# Fitting a nanobody to a bacterial toxin

A histidine sits in a short loop between a helix and a strand, with leucines, a methionine and a valine close by. Its ring can both pack and hydrogen-bond, giving a binder two ways to engage it. The target is a toxin from candidate phyla bacteria, and the binder is a nanobody.

Target sequence: MGYSINFNVEKNQLLKESRGICFDDVINALERHMLVGNVGHPKQSKYPNQALFLIEIEAYIYVVPYVINKEKKEIYLKTVFPSRKYTKLYRRKE

Starting nanobody: DVQLVESGGGLVQPGGSLRLSCAASGFTISSRLMGWFRQAPGKEREFIGSIIPNIGVAFYAVSEKGRFTISRDNSKNTLYLQMNSLRPEDTAVYYCAAPASVSYGPRNYWGQGTLVTVSS

Folding the sequences together gives this model.
Amino acid sequence: MGYSINFNVEKNQLLKESRGICFDDVINALERHMLVGNVGHPKQSKYPNQALFLIEIEAYIYVVPYVINKEKKEIYLKTVFPSRKYTKLYRRKE
Amino acid sequence: DVQLVESGGGLVQPGGSLRLSCAASGFTISSRLMGWFRQAPGKEREFIGSIIPNIGVAFYAVSEKGRFTISRDNSKNTLYLQMNSLRPEDTAVYYCAAPASVSYGPRNYWGQGTLVTVSS
Repeated sequence: MGYSINFNVEKNQLLKESRGICFDDVINALERHMLVGNVGHPKQSKYPNQALFLIEIEAYIYVVPYVINKEKKEIYLKTVFPSRKYTKLYRRKE
Repeated sequence: DVQLVESGGGLVQPGGSLRLSCAASGFTISSRLMGWFRQAPGKEREFIGSIIPNIGVAFYAVSEKGRFTISRDNSKNTLYLQMNSLRPEDTAVYYCAAPASVSYGPRNYWGQGTLVTVSS
């Protein structure tokens, strides 16, 4: 029962150009097992069935909203953005 | 204390099958992203796939060709990797992993690994 990870290609390019981090970076982070958390979307009434991947890229935590499409067996990534809140929460202590 | 223990590896002929197990203690496996990795001699650790907490669907590395299936049994707190149509190139030490839930210590917990050898 394998799911594919997909995303909007045009959004991917916009993210790369505007933020320097895109969905390709998310997939690379998942494959390097840099996923530190998976939480429900805080606004479930507005974004039903969305959840958030929390991934670490270069010591910073990024939030990746996604949806599951059971009919397509698809994990669909919506966007990716850095989070100070989660970076503080998951920052390693010395 | 979190502990992950892999088992089920061994010697198998090409075309054969094996089912690996990862017994977890110290946390409930349904609450974390669990994953399988492997490392062949002289190569970097390679991602195989993960199973998403709660809903329990699996996703796999893009290079994976559908020969492997990840599942879990929450009542036994155990993650599985079913490997079919094995090839000599699948020879590796197989590891399960879980992310740490706190902001200190190791980022991921790893098991000790279980060796799979695919040879005639």

The structures and binding effects here are computed, so treat them as plausible guesses rather than measurements. Numbering runs sequentially along each chain, not by an antibody scheme. Each step mutates the running best, and mutations carry forward only when the variant scores above it.

## Step 1: p.Arg107Tyr

Arg107, in the binder's CDR3 loop, forms a salt bridge with target Glu56 but also lies near positively charged target Arg92. With tyrosine, predicted binding is far weaker. The variant cannot be placed reliably, so the missing charge pair is only a likely cause.

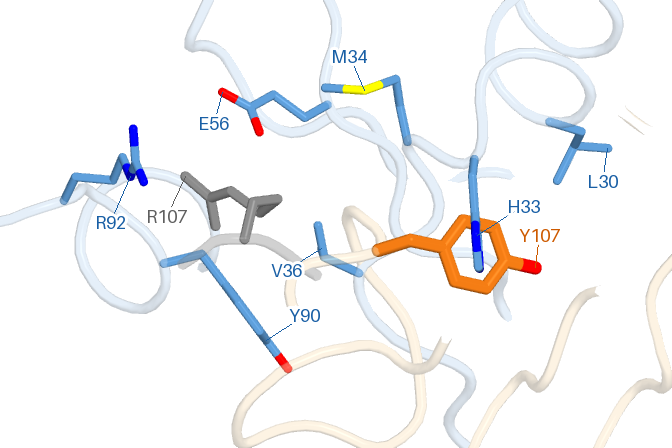
p.Arg107Tyr overlaid on the earlier pose near target Glu56 and Arg92, with the old side chain gray, the new one orange and target residues blue. The close-ups each come from a single predicted structure, whose polar contacts are dashed; the discussion ignores those that don't recur across predictions.

## Step 2: p.Leu33Tyr

In CDR1, Leu33 rests against target Leu35. The mutation is predicted to be beneficial and is kept. Tyr33 still meets Leu35, adds packing with target Leu30 and His33, the loop histidine, and hydrogen-bonds to the Leu30 backbone. The larger ring probably covers surface that leucine cannot reach.

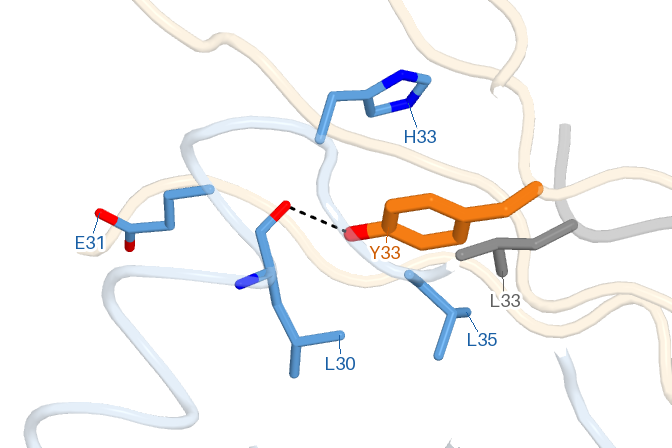
p.Leu33Tyr beside target Leu30, His33 and Leu35.

## Step 3: p.Tyr33Asn

The new Tyr33, spanning target Leu30, His33 and Leu35, becomes asparagine. Predicted affinity decreases sharply. Asn33 touches only target Met34 and Leu35, and binder Gly35, Phe37 and Ser50 lose their contacts with target His33. A small polar side chain seems unable to support this region.

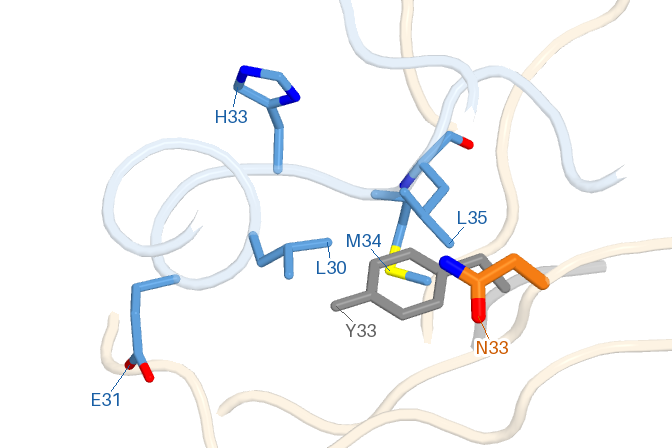
p.Tyr33Asn with target Leu30, His33, Met34 and Leu35.

## Step 4: p.Pro99Thr

Pro99 in CDR3 leans on target His33. The threonine variant scores above the running best and replaces it. Thr99 hydrogen-bonds to target His33 and the Leu35 backbone while touching Val36, suggesting that this spot rewards a polar group that proline lacks.

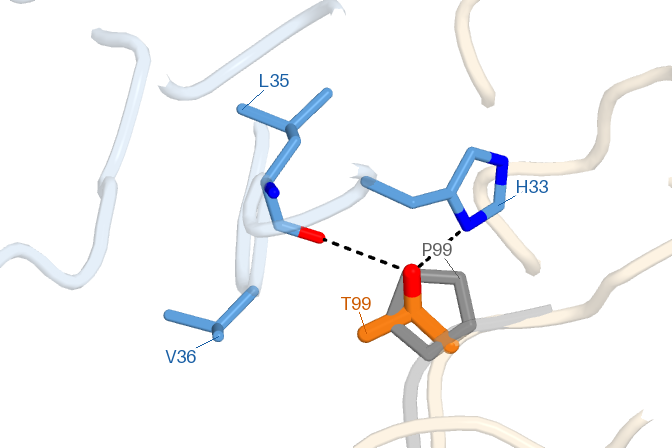
p.Pro99Thr against target His33, Leu35 and Val36.

## Step 5: p.Tyr33Phe + p.Ala58Pro + p.Thr99Arg + p.Pro106Ala

Binder Tyr33, Ala58 and Thr99 hydrogen-bond to target Leu30, Tyr3 and the His33 loop, respectively, while binder Pro106 grazes target Arg92. The combination is predicted to be strongly deleterious.

Arg99 gains a salt bridge with target Glu56, Ala106 meets target Tyr90 and Pro58 keeps a backbone bond, but Phe33 loses Leu30. That loss or proline's rigidity might matter, though neither is tested alone.

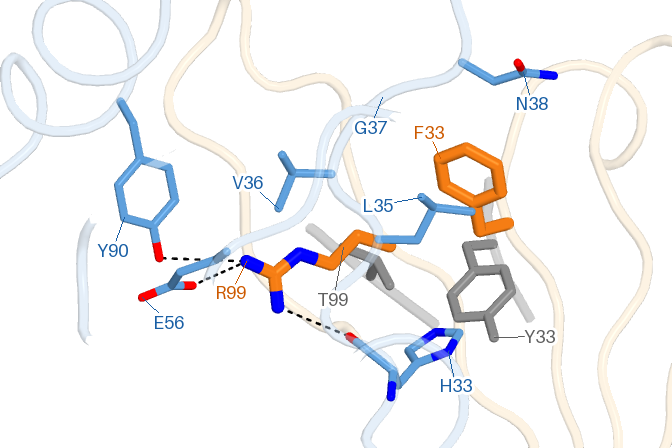
p.Tyr33Phe + p.Thr99Arg near target His33, Leu35 and Glu56.

## Step 6: p.Arg32Tyr + p.Ser101Ala + p.Val102Thr + p.Ser103Arg

Of these binder residues, only Ser103 in CDR3 has a consistent contact, a backbone bond with target Lys93. Predicted affinity increases, and all four mutations carry forward.

Ala101 settles against target Val36 and Tyr90, while Arg103 pairs its backbone with target Arg91 and Arg92 despite their like charges. Binder Gly105 also gains a backbone bond with Tyr90. Thr102 makes only glancing contact, and Tyr32 stays clear. A better fit of CDR3 along the target's tail is plausible, but no single mutation can take the credit.

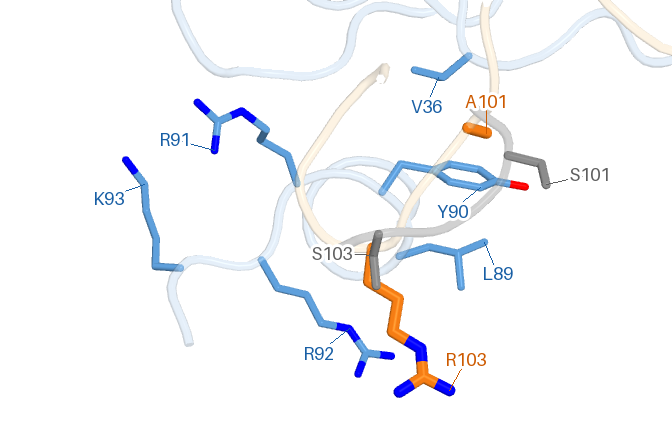
p.Ser101Ala + p.Ser103Arg with target Val36 and Leu89 through Lys93.

## Step 7: p.Gly105Ser

Binder Gly105 now pairs with the backbone of target Tyr90. Serine here scores below the running best. It makes no lasting contact, and binder Arg103 loses its backbone bonds too. The loop may need a shape that glycine adopts more easily.

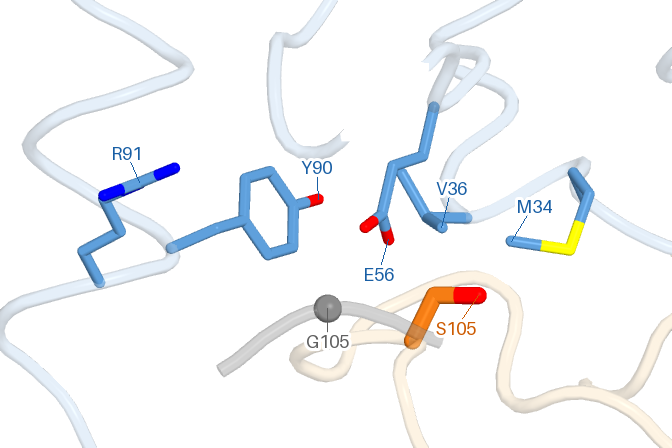
p.Gly105Ser near target Tyr90 and Arg91.

## Step 8: p.Ile52Thr

Ile52 in CDR2 sits against target Phe53. Predicted binding is much weaker after the swap. Thr52 only brushes target Phe53 and Asn38, and binder Pro53 loses its backbone hydrogen bond to Asn38. Threonine is probably too small and polar for this aromatic patch.

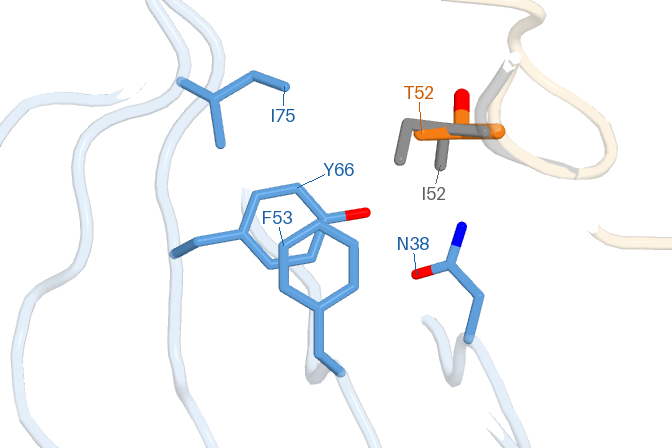
p.Ile52Thr facing target Asn38 and Phe53.

## Step 9: p.Phe59Val

Further along CDR2, Phe59 bridges target Ile5 and Leu30. The valine variant scores far below the running best. Val59 retains only Ile5, and binder Ser50 loses its bond to target His33. Hydrophobic character apparently needs enough reach to go with it.

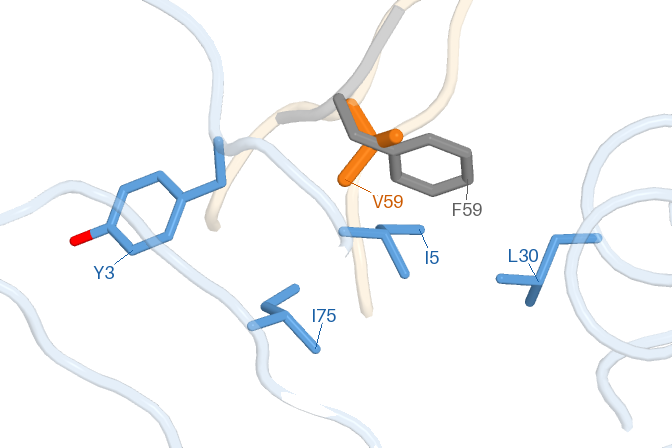
p.Phe59Val with target Ile5 and Leu30.

## Step 10: p.Tyr33Phe + p.Gly56Asp + p.Thr99Arg + p.Pro106Ala

In the binder, Tyr33 bonds to target Leu30, Gly56 has no regular partner, Thr99 bonds to target His33, and Pro106 lies against target Met34, Val36 and Glu56. The set is predicted to be neutral and is not kept.

Phe33 loses Leu30 and Asp56 stays unengaged, but Arg99 forms a salt bridge with Glu56 and Ala106 gains a backbone bond with target Tyr90. Gains may offset losses. The contrast with step 5 casts suspicion on binder Pro58, although the parent designs also differ.

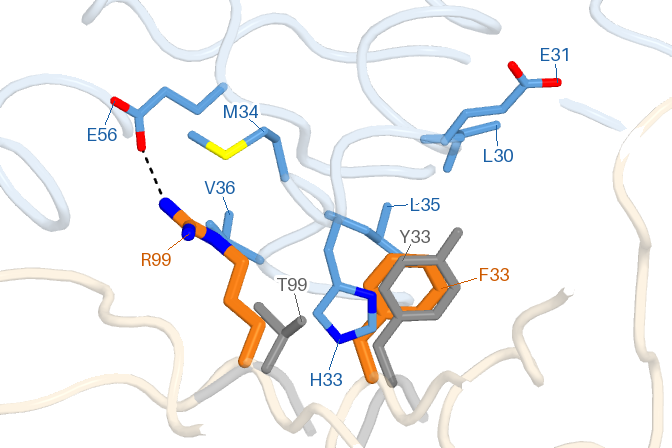
p.Tyr33Phe + p.Thr99Arg around target Leu30, His33 and Glu56.

## Step 11: p.Met34Asp + p.Gly35Asn + p.Ser50Thr + p.Ser103Arg's position changed by p.Arg103Tyr

Binder Met34 and Gly35 skim target His33, binder Ser50 hydrogen-bonds to it, and binder Arg103 holds the target's tail. Predicted affinity decreases greatly. The nanobody adopts a different pose, with Asn35 and Thr50 bonding to target Asn38, Asp34 unengaged and Tyr103 away from the tail. Disturbing two anchoring regions together may explain the move.

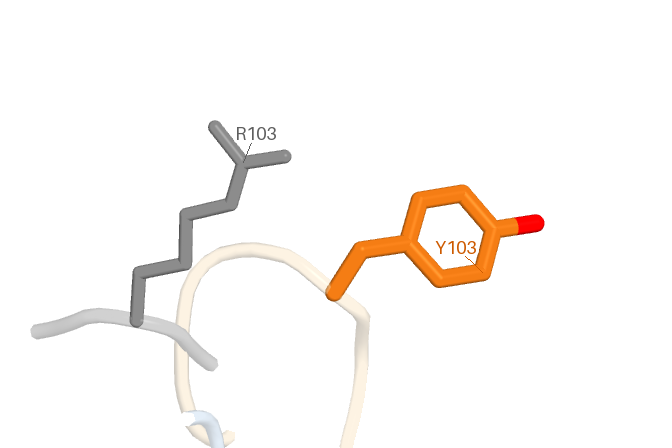
p.Arg103Tyr with the old binder overlaid on the new pose and no target residue near enough to draw.

## Step 12: p.Ser50Asn

This time Ser50, the CDR2 partner of target His33, changes alone. The mutation is predicted to be highly deleterious. Asn50 bonds to the backbone of target Leu30 instead, and binder Asn108 loses its bond to the His33 backbone. Serine's compact hydroxyl seems to suit the space beside the histidine.

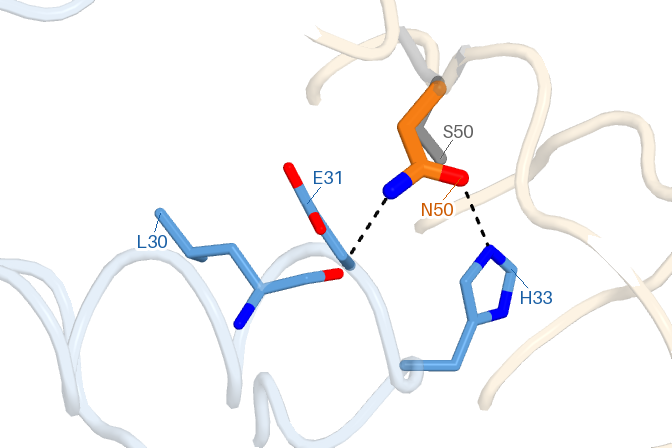
p.Ser50Asn beside target Leu30, Glu31 and His33.

## Step 13: p.Tyr104Trp

Tyr104 in CDR3 lies along target Arg92 and Glu94. Predicted binding is about unchanged, so tyrosine stays. Trp104 keeps the Glu94 contact and makes hydrogen bonds with target Arg91 and Glu94. Either large ring appears to fit.

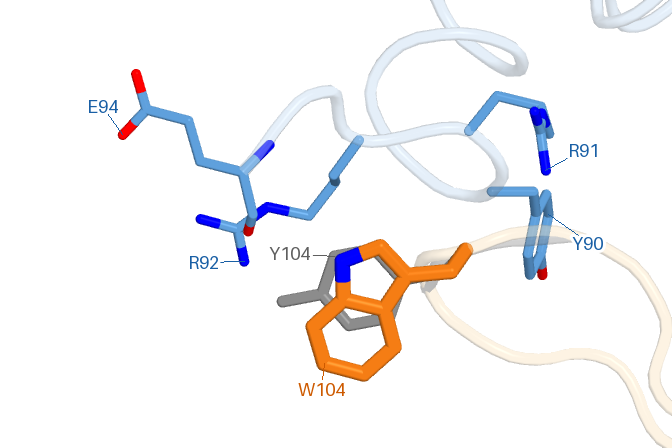
p.Tyr104Trp alongside target Arg91, Arg92 and Glu94.

## Step 14: p.Tyr33Met

Binder Tyr33 covers target Leu30, His33 and Leu35 and bonds to the Leu30 backbone. Methionine scores far below it. Met33 touches the same residues without the hydrogen bond, and binder Arg103 lets go of target Arg92. Since phenylalanine is tolerated within step 10's combination, the missing ring may matter as well as the hydroxyl.

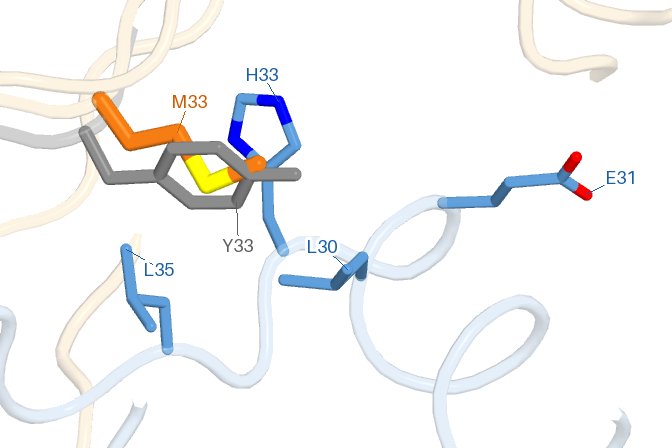
p.Tyr33Met against target Leu30, His33 and Leu35.

## Step 15: p.Ser50Phe + p.Val57Met + p.Ala58Val + p.Phe59Tyr

Across CDR2, Ser50 bonds to target His33, Val57 touches target Tyr3 and Ile75, Ala58 pairs with the Tyr3 backbone, and Phe59 spans target Ile5 and Leu30. Predicted binding becomes far weaker.

Phe50 trades its bond for packing against Leu30, while Tyr59 leaves Leu30 and hydrogen-bonds to target Glu31. Met57 and Val58 both retain Tyr3. Positions 50 and 59 are reasonable suspects given earlier steps, but their effects cannot be separated.

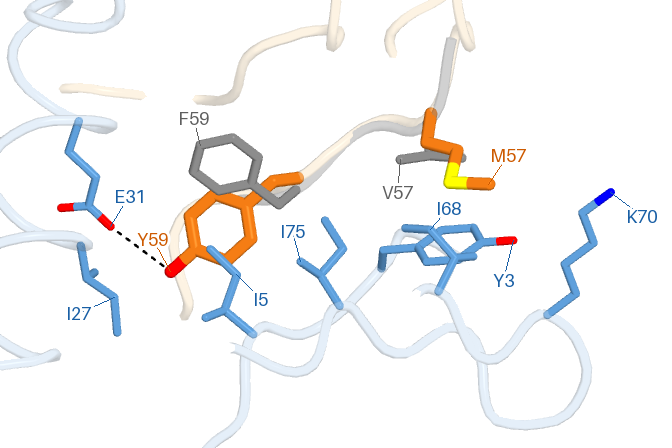
p.Val57Met + p.Phe59Tyr with target Tyr3, Ile5, Glu31 and Ile68.

## Step 16: p.Tyr33Phe + p.Met34Ser + p.Ala101Ser + p.Tyr104Thr

Binder Tyr33 and Met34 sit by target His33, Ala101 meets target Val36 and Tyr90, and Tyr104 meets target Arg92 and Glu94. Together the mutations bring a large decrease in predicted affinity.

Phe33 packs without the bond to target Leu30, Ser34 still skims His33, Ser101 bonds to Val36 but leaves Tyr90, and Thr104 keeps only Glu94. Several losses may be adding up.

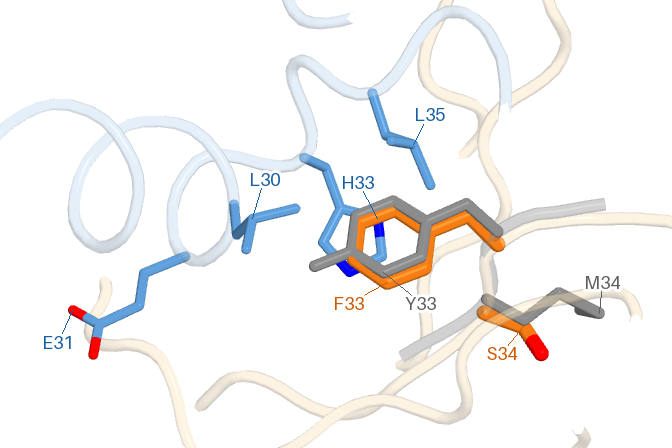
p.Tyr33Phe + p.Met34Ser near target Leu30, His33 and Leu35.

## Step 17: p.Ala58Leu + p.Arg103Trp + p.Gly105Arg + p.Asn108Asp

Each of these binder residues bonds to target backbone: Ala58 at Tyr3, Arg103 at Arg91 and Arg92, Gly105 at Tyr90, and Asn108 at His33. The variant scores far below the running best.

Only Leu58 retains its bond. Trp103 moves against target Leu89, while Arg105 and Asp108 merely graze the target. The loss of CDR3's hydrogen bonds is a likely contributor.

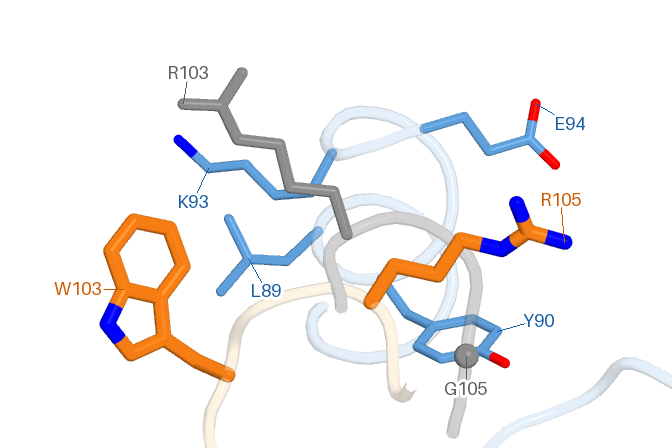
p.Arg103Trp + p.Gly105Arg near target Leu89 and Lys93, with the old binder overlaid on the new pose.

## The final design

The best design overall comes from step 6 and carries p.Arg32Tyr + p.Leu33Tyr + p.Pro99Thr + p.Ser101Ala + p.Val102Thr + p.Ser103Arg. Its predicted binding is far stronger than the starting nanobody's, and its interface is modelled with confidence.

Final sequence: DVQLVESGGGLVQPGGSLRLSCAASGFTISSYYMGWFRQAPGKEREFIGSIIPNIGVAFYAVSEKGRFTISRDNSKNTLYLQMNSLRPEDTAVYYCAATAATRYGPRNYWGQGTLVTVSS

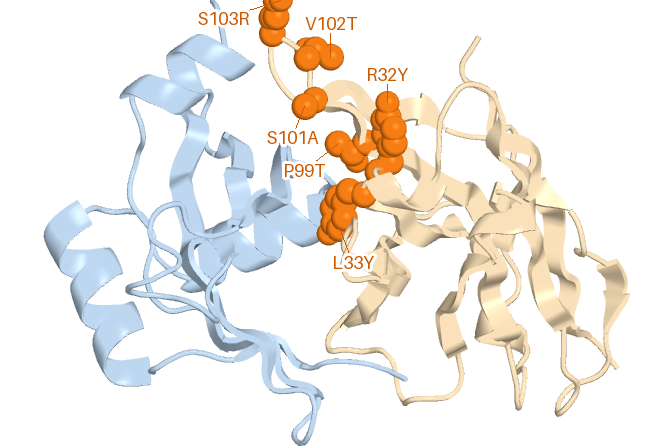
The final complex, with the target pale blue, the binder pale orange and side chains that differ from the start as orange spheres.

## What this target wants from a binder

Around target His33, the predictions favor an aromatic ring supported by small polar groups. Binder Tyr33 covers the histidine and its neighboring leucines, while Ser50, Thr99 and Asn108 supply hydrogen bonds. Leucine, asparagine and methionine all score below tyrosine at binder position 33, and every variant that enlarges Ser50 fares poorly.

On the adjoining hydrophobic surface, they favor nonpolar side chains with reach: binder Ile52 on target Phe53, and binder Phe59 across target Ile5 and Leu30. Avoid shortening either.

Along the target's tail, they favor backbone pairing through binder Arg103 and Gly105, with a large ring, tyrosine or tryptophan, between them. Avoid adding a side chain at 105, where even serine disrupts the modelled pairing.